# Designing a minibinder against a thioredoxin

A glutamate projects from the last helix of our target, thioredoxin from Fulvitalea axinellae, with nonpolar side chains to one side and charged ones to the other. The starting design, a 94-residue minibinder, meets this site with its second and third helices. All structures and outcomes here are computed predictions, untested by experiment.

Target: MSHPSARDDGKLKARMGIKTVTGYNFEHEIGKSGPSMVFAWGSWSSSSKTVAELIDSVEENFGEQINILTLDANQESDLVTHLGIKKVPELIFMIEGEVVDKIVGVPEKIDLFEKVHEIIVAESL

Starting design: ESLEERRERERRELIEEIERAAERGLLDPGLIGEGFDPEDSRDVRRLFLAVLRYFKRRAKEAPTERERDLYTELARKIRAMAEQLREIARELAQ

Here is the predicted structure of the unmutated complex.
Amino acid sequence: MSHPSARDDGKLKARMGIKTVTGYNFEHEIGKSGPSMVFAWGSWSSSSKTVAELIDSVEENFGEQINILTLDANQESDLVTHLGIKKVPELIFMIEGEVVDKIVGVPEKIDLFEKVHEIIVAESL
Amino acid sequence: ESLEERRERERRELIEEIERAAERGLLDPGLIGEGFDPEDSRDVRRLFLAVLRYFKRRAKEAPTERERDLYTELARKIRAMAEQLREIARELAQ
């Protein structure tokens, strides 16, 4: 299960300081300092692959300021329910254990970068 | 106009637009109203993000270039005024 097809989104994200969350480690990972961005993805979704490339860009530009986490929506049904995820891809932004914003679908890169910056600013309030 | 006068004018402009949106029910439900506490960082954070969502949506959906530019600029202003946001929140709570 941790090593499906040759192009698992989780493996790509792990290479870039992006961590996979499950029901087991979720609370620990969102409890770290700083805001979190949780990328909910599904292997059946080609749109999820497009967002994964955007997530790599977020890590390159903001990786020191935001915790970047991934969630396999097929494997983590309890977390999907807990976070209110209805469709993939979805980006869930969290500060101090609270969902503070979401993006459903595929954002433009500039819109995602603006949102990440806004979340970082919001965390400092 | 001095730097201080410009900042005050921009703050008033932002407050007017936020109040207008709130009165029309165009911000997130329950955001500014009973239970909103401008001294609670969670409420101020929610306000900040909700206002940004609103201004950016208005800019994206604007029927004219002038309206698009107005809301694009309001979004930029609220991002630049993060340190003043608690004072803005206090005024909105009155």
């Amino acid at each position: 299960m941790s090593h499906p097809s040759a192009r698992d989104d989780g493996k790509l994200k792990a290479r870039m300081g992006i961590k996979t969350v499950t029901g087991y480690n979720f609370e620990h990972e969102i409890g770290k300092s700083g805001p979190s961005m949780v990328f909910a993805w599904g292997s059946w979704s080609s749109s999820s692959k497009t967002v994964a490339e955007l997530i790599d860009s977020v890590e390159e530009n903001f990786g020191e300021q935001i915790n970047i986490l991934t969630l396999d929506a097929n494997q983590e049904s309890d977390l999907v329910t807990h976070l209110g995820i209805k469709k993939v891809p979805e980006l869930i932004f969290m500060i101090e254990g609270e969902v503070v914003d979401k993006i459903v679908g595929v954002p433009e890169k500039i819109d995602l970068f603006e949102k990440v910056h806004e979340i970082i600013v919001a965390e400092s309030l | 106009e001095s730097l201080e006068e410009r900042r005050e004018r921009e703050r008033r402009e932002l407050i007017e637009e936020i109040e207008r949106a709130a009165e029309r029910g165009l911000l997130d439900p329950g955001l500014i109203g009973e239970g909103f506490d401008p001294e609670d960082s969670r409420d101020v954070r929610r306000l900040f993000l909700a206002v940004l969502r609103y201004f950016k949506r208005r800019a994206k959906e604007a029927p004219t270039e002038r309206e698009r530019d107005l809301y694009t600029e309001l979004a930029r202003k609220i991002r630049a005024m993060a340190e003043q946001l608690r004072e803005i929140a206090r005024e909105l709570a009155q």

Every substitution is in the binder. Each mutant is made from and compared with the baseline, the best design so far, and only improvements carry forward.

## Glutamine in place of Arg46, asparagine in place of Lys56

On helix 2, Arg46 forms a salt bridge with target Glu98, and Lys56 with target Glu114 and Glu118. Next to the baseline, this mutant is predicted to bind worse. Gln46 makes no lasting contact, and Asn56 only hydrogen-bonds to target Glu118. Lost charge pairing is the likely cost.

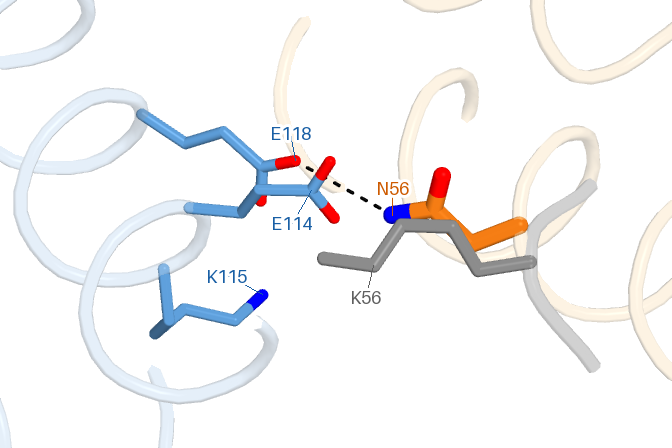
Asparagine (orange) in place of Lys56 (gray), with target Glu114, Lys115 and Glu118 (blue). These views use one predicted model apiece and draw its polar contacts as dashes; the description keeps to bonds found in a majority of the models.

## Methionine in place of Phe48, isoleucine in place of Ala82

Phe48, on helix 2, rests against target Glu118, Val121, Ala122 and Leu125; Ala82, on helix 3, grazes the same patch. The predicted consequence for complex formation is a large loss. No reliable binding arrangement emerges. Either losing the flat ring or crowding position 82 could be responsible.

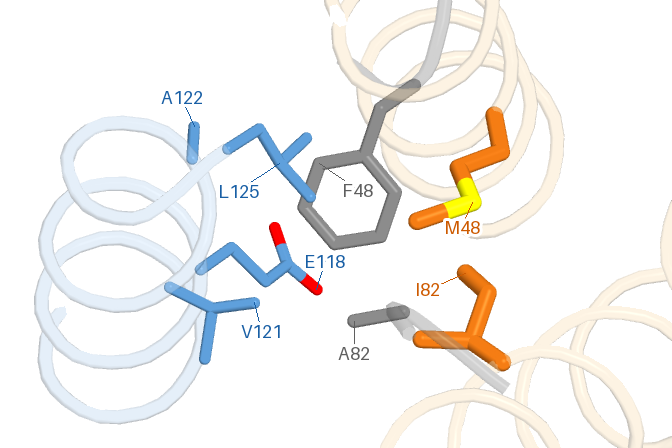
Methionine in place of Phe48 and isoleucine in place of Ala82, overlaid on the baseline, with target Val121 and Leu125.

## Tyrosine in place of Phe48, arginine in place of Leu49

Beside Phe48, Leu49 nestles among target Val100, Glu118, Ile119 and Ala122. With these substitutions, the modelled association seems to deteriorate sharply. The binder cannot be placed with confidence, perhaps because a hydroxyl and a charge enter a largely nonpolar contact.

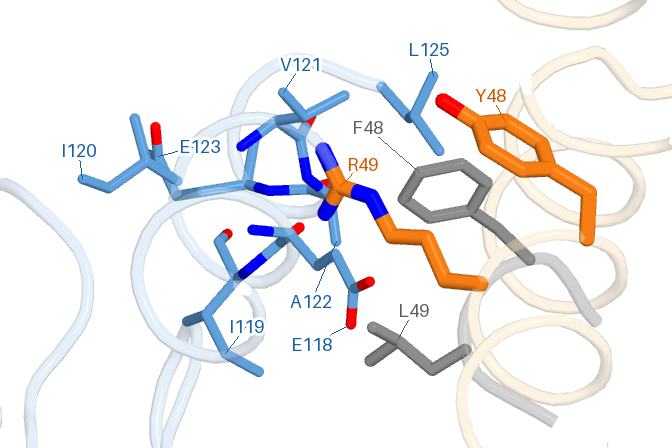
Tyrosine in place of Phe48 and arginine in place of Leu49, overlaid on the baseline, with target Ile119, Val121 and Ala122.

## Arginine in place of Leu52, tyrosine in place of Arg86

Leu52, on helix 2, leans on target Glu118; Arg86, on helix 3, brushes target Leu125. The prediction is that this pair greatly weakens binding. The complex is too uncertain to read. Arginine may fit poorly where leucine packed, even near a glutamate, but neither substitution is tested alone.

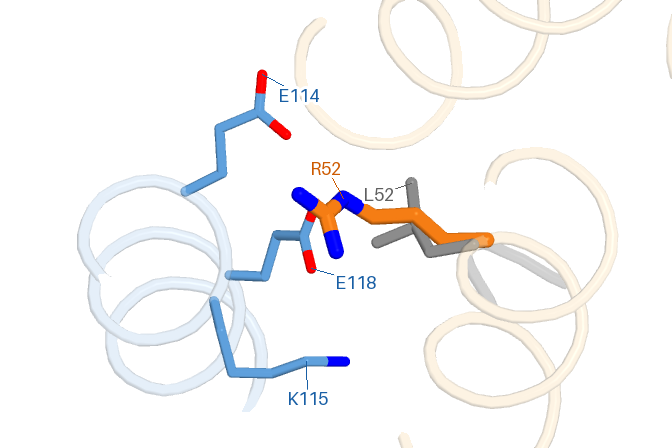
Arginine in place of Leu52, overlaid on the baseline, with target Glu114, Lys115 and Glu118.

## Arginine in place of Leu49

Now Leu49, lying against target Val100 and Ile119, changes alone. Next to the baseline, the mutant is predicted to bind far worse. It finds no dependable placement even with Phe48 intact, probably because burying a charge among nonpolar groups is costly.

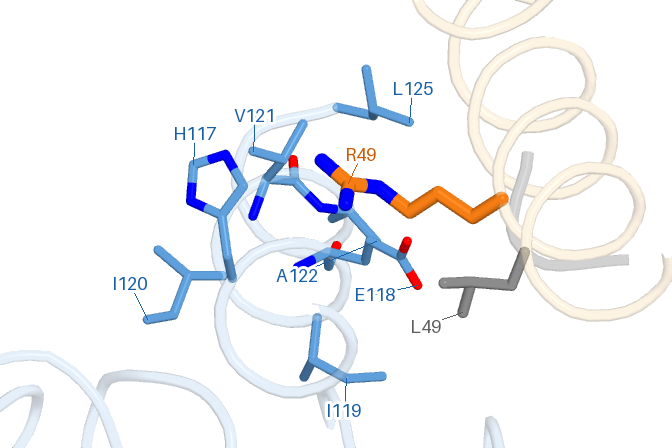
Arginine in place of Leu49, overlaid on the baseline, with target Glu118, Ile119 and Ala122.

## Phenylalanine in place of Leu49

The same leucine, spanning the target's strand and helix, becomes a larger hydrophobic residue. The computed consequence for complex formation is a loss. Phe49 keeps leucine's partners and adds target Asp101, but binder Phe48 loses target Val121. The ring may be too bulky for its neighbour to seat properly.

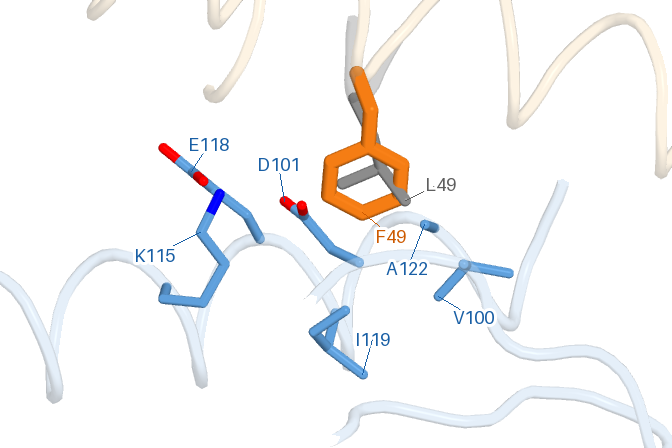
Phenylalanine in place of Leu49, with target Val100, Asp101 and Ile119.

## Tryptophan in place of Arg45

Arg45, on helix 2, lies against target Ile95 and Ala122, hydrogen-bonds to the latter's backbone and pairs with target Glu96. With tryptophan, the modelled association seems to deteriorate severely. No well-defined complex results. A rigid ring presumably cannot replace a flexible stalk with a charged tip.

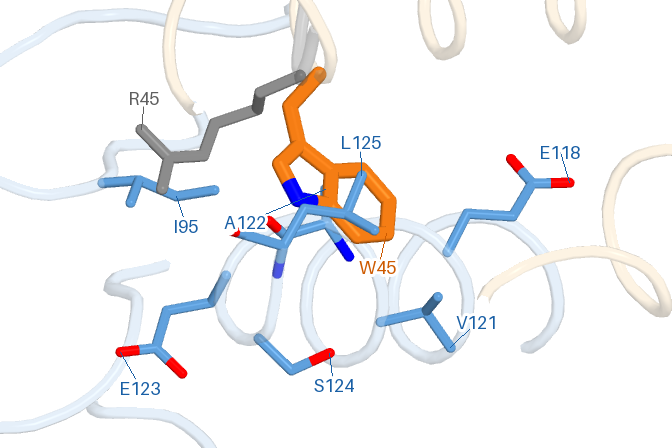
Tryptophan in place of Arg45, overlaid on the baseline, with target Ile95 and Ala122.

## Tryptophan in place of Arg79

From helix 3, Arg79 forms salt bridges with target Glu114 and Glu118. The expectation is that tryptophan greatly weakens binding. Its ring lies against target His117, Glu118 and Val121. In this baseline, that packing apparently cannot repay the lost bridges, or the ring is too large.

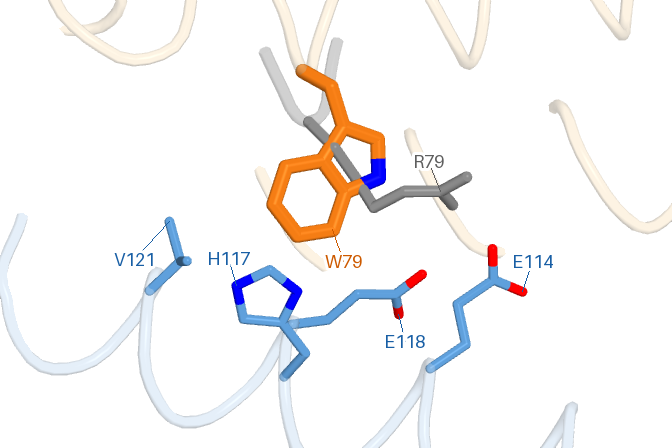
Tryptophan in place of Arg79, with target Glu114, His117, Glu118 and Val121.

## Asparagine in place of Arg46

Arg46, the partner of target Glu98, now changes alone. Next to the baseline, the mutant is predicted to bind about equally well. Asn46 skims target Val100; binder Arg53 gains a hydrogen bond to the target backbone while binder Arg45 loses one. The bridge looks dispensable, which casts suspicion on the Lys56 substitution in the first mutant.

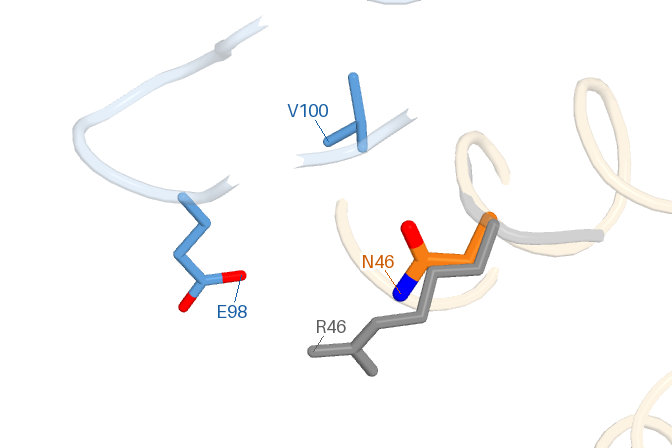
Asparagine in place of Arg46, with target Glu98 and Val100.

## Phenylalanine in place of Arg45

A ring smaller than tryptophan's replaces the partner of target Ile95, Glu96 and Ala122. The predicted consequence for complex formation is a large loss. Placement is again uncertain, suggesting that both aromatics lack the polar contacts needed here.

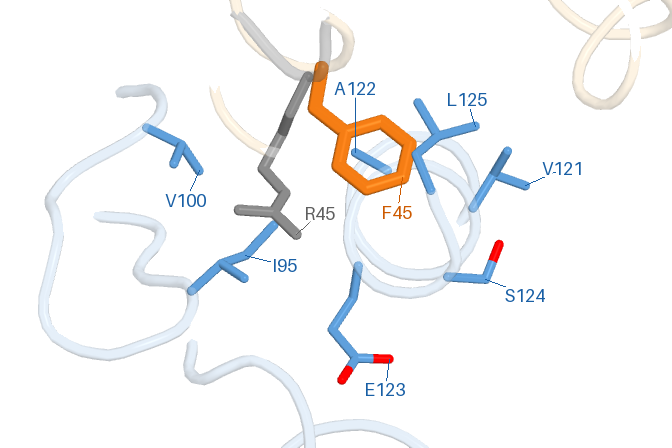
Phenylalanine in place of Arg45, overlaid on the baseline, with target Ile95 and Ala122.

## Glycine in place of Ala82

Ala82 only just reaches target Val121 and Leu125. With glycine, the modelled association seems to improve, and this mutant becomes the baseline. Gly82 grazes target Leu125, while binder Arg79 gains packing against target His117. Glycine usually destabilizes helices, but removing the methyl group may let helix 3 settle more favorably.

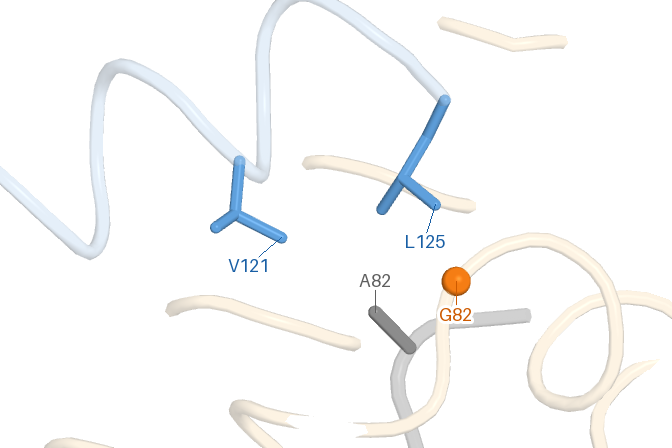
Glycine in place of Ala82, with target Val121 and Leu125.

## Tyrosine in place of Glu10, arginine in place of Glu19

Neither of these helix 1 glutamates touches the target consistently. The prediction is that the pair greatly strengthens binding, and both substitutions join the baseline.

The new residues make no steady contact either. Elsewhere, binder Arg7 gains a hydrogen bond to the backbone of target Ser124, and binder Glu83 one to target His117. Other contacts lapse, including the bridge from binder Arg46 to target Glu98. The contacts do not readily explain the gain, and neither substitution can be credited alone.

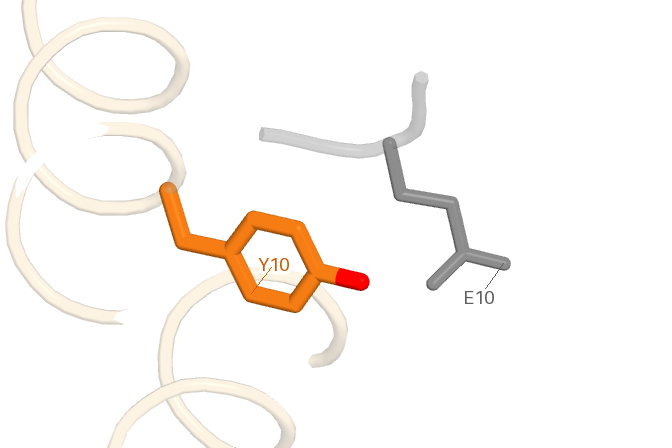
Tyrosine in place of Glu10, with the previous binder overlaid on the new pose and no target residue near enough to draw.

## Phenylalanine in place of Leu14, leucine in place of Arg53

Leu14, on helix 1, brushes target Leu125; Arg53, on helix 2, pairs with target Asp101, near the like charge of target Lys115. Next to the baseline, this mutant is predicted to bind worse. Neither new residue holds a contact, and binder Arg79 stops packing against target Glu118. The missing salt bridge is a plausible cause.

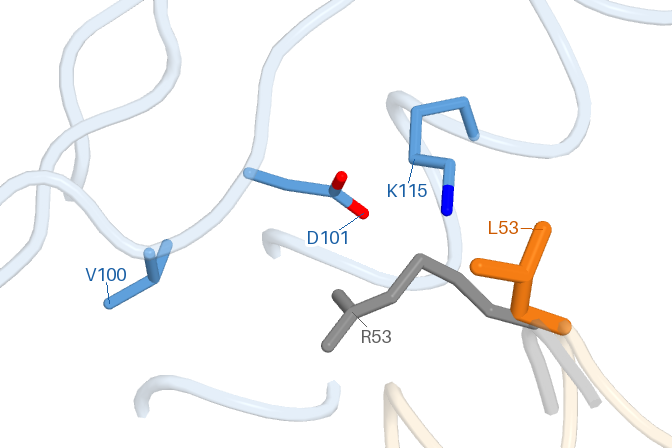
Leucine in place of Arg53, with target Val100, Asp101 and Lys115.

## Tyrosine in place of Arg79, alanine in place of Glu83

On helix 3, Arg79 bridges target Glu114 and Glu118, and Glu83 hydrogen-bonds to target His117. The computed consequence for complex formation is little difference, so the baseline stays. Tyr79 covers target His117, Glu118 and Val121, which Ala83 also grazes. Packing can apparently replace the bridges here. Tryptophan had the same partners and fared badly, so ring size, Ala83 or the newer baseline may matter.

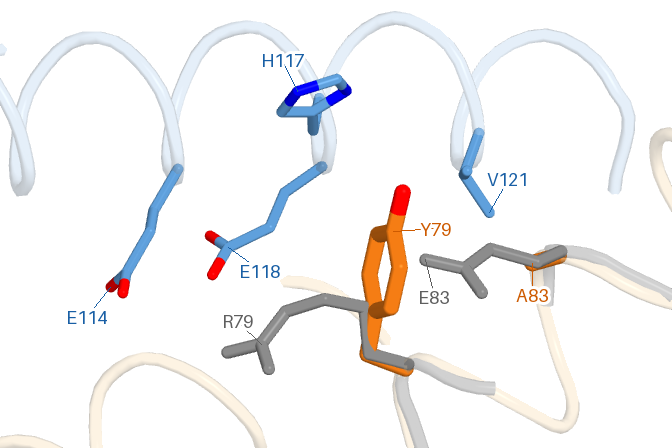
Tyrosine in place of Arg79 and alanine in place of Glu83, with target His117, Glu118 and Val121.

## Lysine in place of Val44

Val44, on helix 2, sits against target Leu125. With lysine, the modelled association seems to deteriorate sharply. Lys44 still touches that leucine, but binder Arg7 and Glu83 lose their hydrogen bonds to the target. A long, charged side chain may shift how the binder sits.

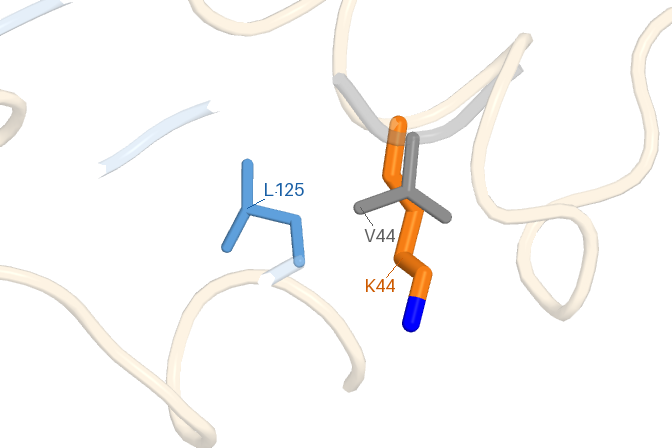
Lysine in place of Val44, with target Leu125.

## Phenylalanine in place of Arg7

Arg7 reaches from helix 1 to the backbone of target Ser124. The expectation is that phenylalanine leaves binding about unchanged, and it is not kept. The ring rests on target Leu125, apparently an even trade of a hydrogen bond for nonpolar contact.

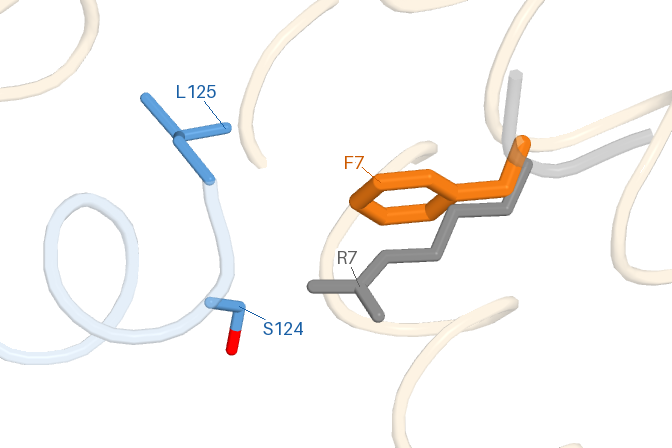
Phenylalanine in place of Arg7, with target Ser124 and Leu125.

## Serine in place of Arg86

In this baseline, Arg86 hydrogen-bonds to target Gln65 and lies across target Ile120, Val121 and Ser124. The serine mutant is predicted to bind about equally well, so arginine stays. Ser86 retains only target Val121, and binder Arg42 loses a salt bridge with target Glu98. The lost contacts probably contribute little overall.

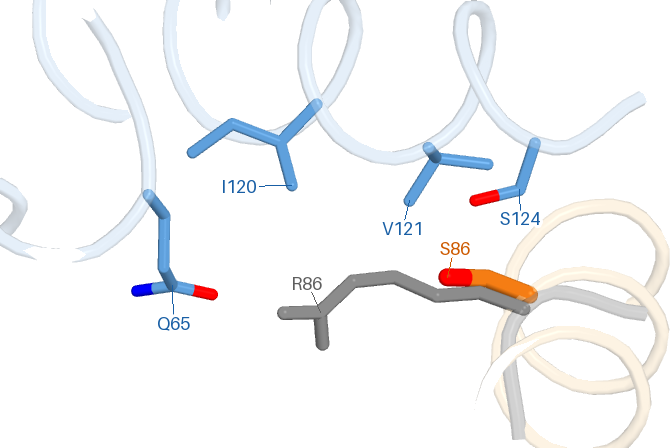
Serine in place of Arg86, with target Gln65, Ile120, Val121 and Ser124.

## Tryptophan in place of Arg53, arginine in place of Lys56

Arg53 pairs with target Asp101, and Lys56 with target Glu114 and Glu118. The predicted consequence for complex formation is a large loss. Arg56 keeps both bridges, but Trp53 finds no stable partner, and binder Arg79 loses target Glu114 and His117. The missing charge at 53, crowding by Arg56, or both could be responsible.

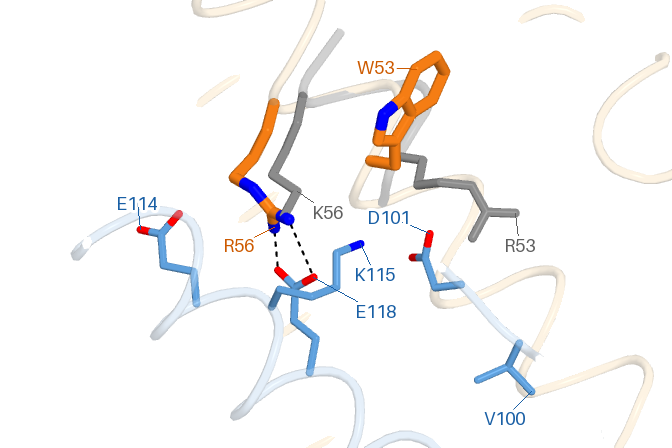
Tryptophan in place of Arg53 and arginine in place of Lys56, with target Asp101, Glu114 and Glu118.

## Tyrosine in place of Lys56, glutamine in place of Glu83

Lys56 engages the same two target glutamates, and Glu83 meets target His117. With these substitutions, the modelled association seems to deteriorate. Gln83 preserves the hydrogen bond, but Tyr56 merely skims the glutamates, and binder Arg79 loses its bridge to target Glu118. Poorer charge pairing is the likeliest reason.

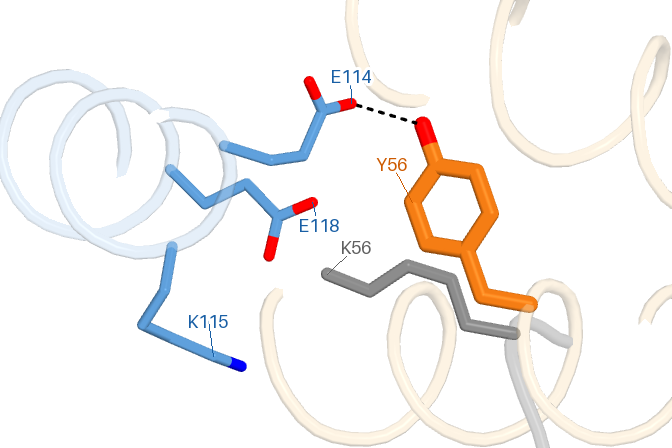
Tyrosine in place of Lys56, with target Glu114, Lys115 and Glu118.

## What this target wants from a binder

The best design carries tyrosine in place of Glu10, arginine in place of Glu19 and glycine in place of Ala82, and is predicted to bind far better than the start.

Final design: ESLEERRERYRRELIEEIRRAAERGLLDPGLIGEGFDPEDSRDVRRLFLAVLRYFKRRAKEAPTERERDLYTELARKIRAMGEQLREIARELAQ

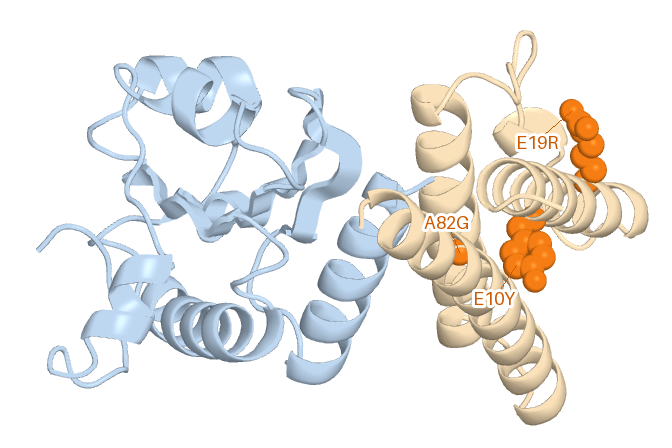
The final complex, with the target pale blue, the binder pale orange and the substituted side chains as orange spheres.

The predictions favor a closely fitted nonpolar core: leucine at binder position 49 against target Val100 and Ile119, and valine at 44 against target Leu125. Binder Phe48 and Leu52 appear to belong to this core, though neither is changed alone.

Around it, they favor positive side chains facing the target's acids: binder Arg45 at target Glu96 and, judging from double substitutions, binder Arg53 at target Asp101 and binder Lys56 at target Glu114 and Glu118. Binder position 79 suits arginine, or tyrosine alongside Ala83.

Elsewhere in the binder, they favor glycine at 82 and the pair Tyr10 and Arg19, while positions 7, 46 and 86 tolerate the single substitutions tried. They argue against positive charge at 44 or 49, aromatic rings at 45 or 49, and tryptophan at 79.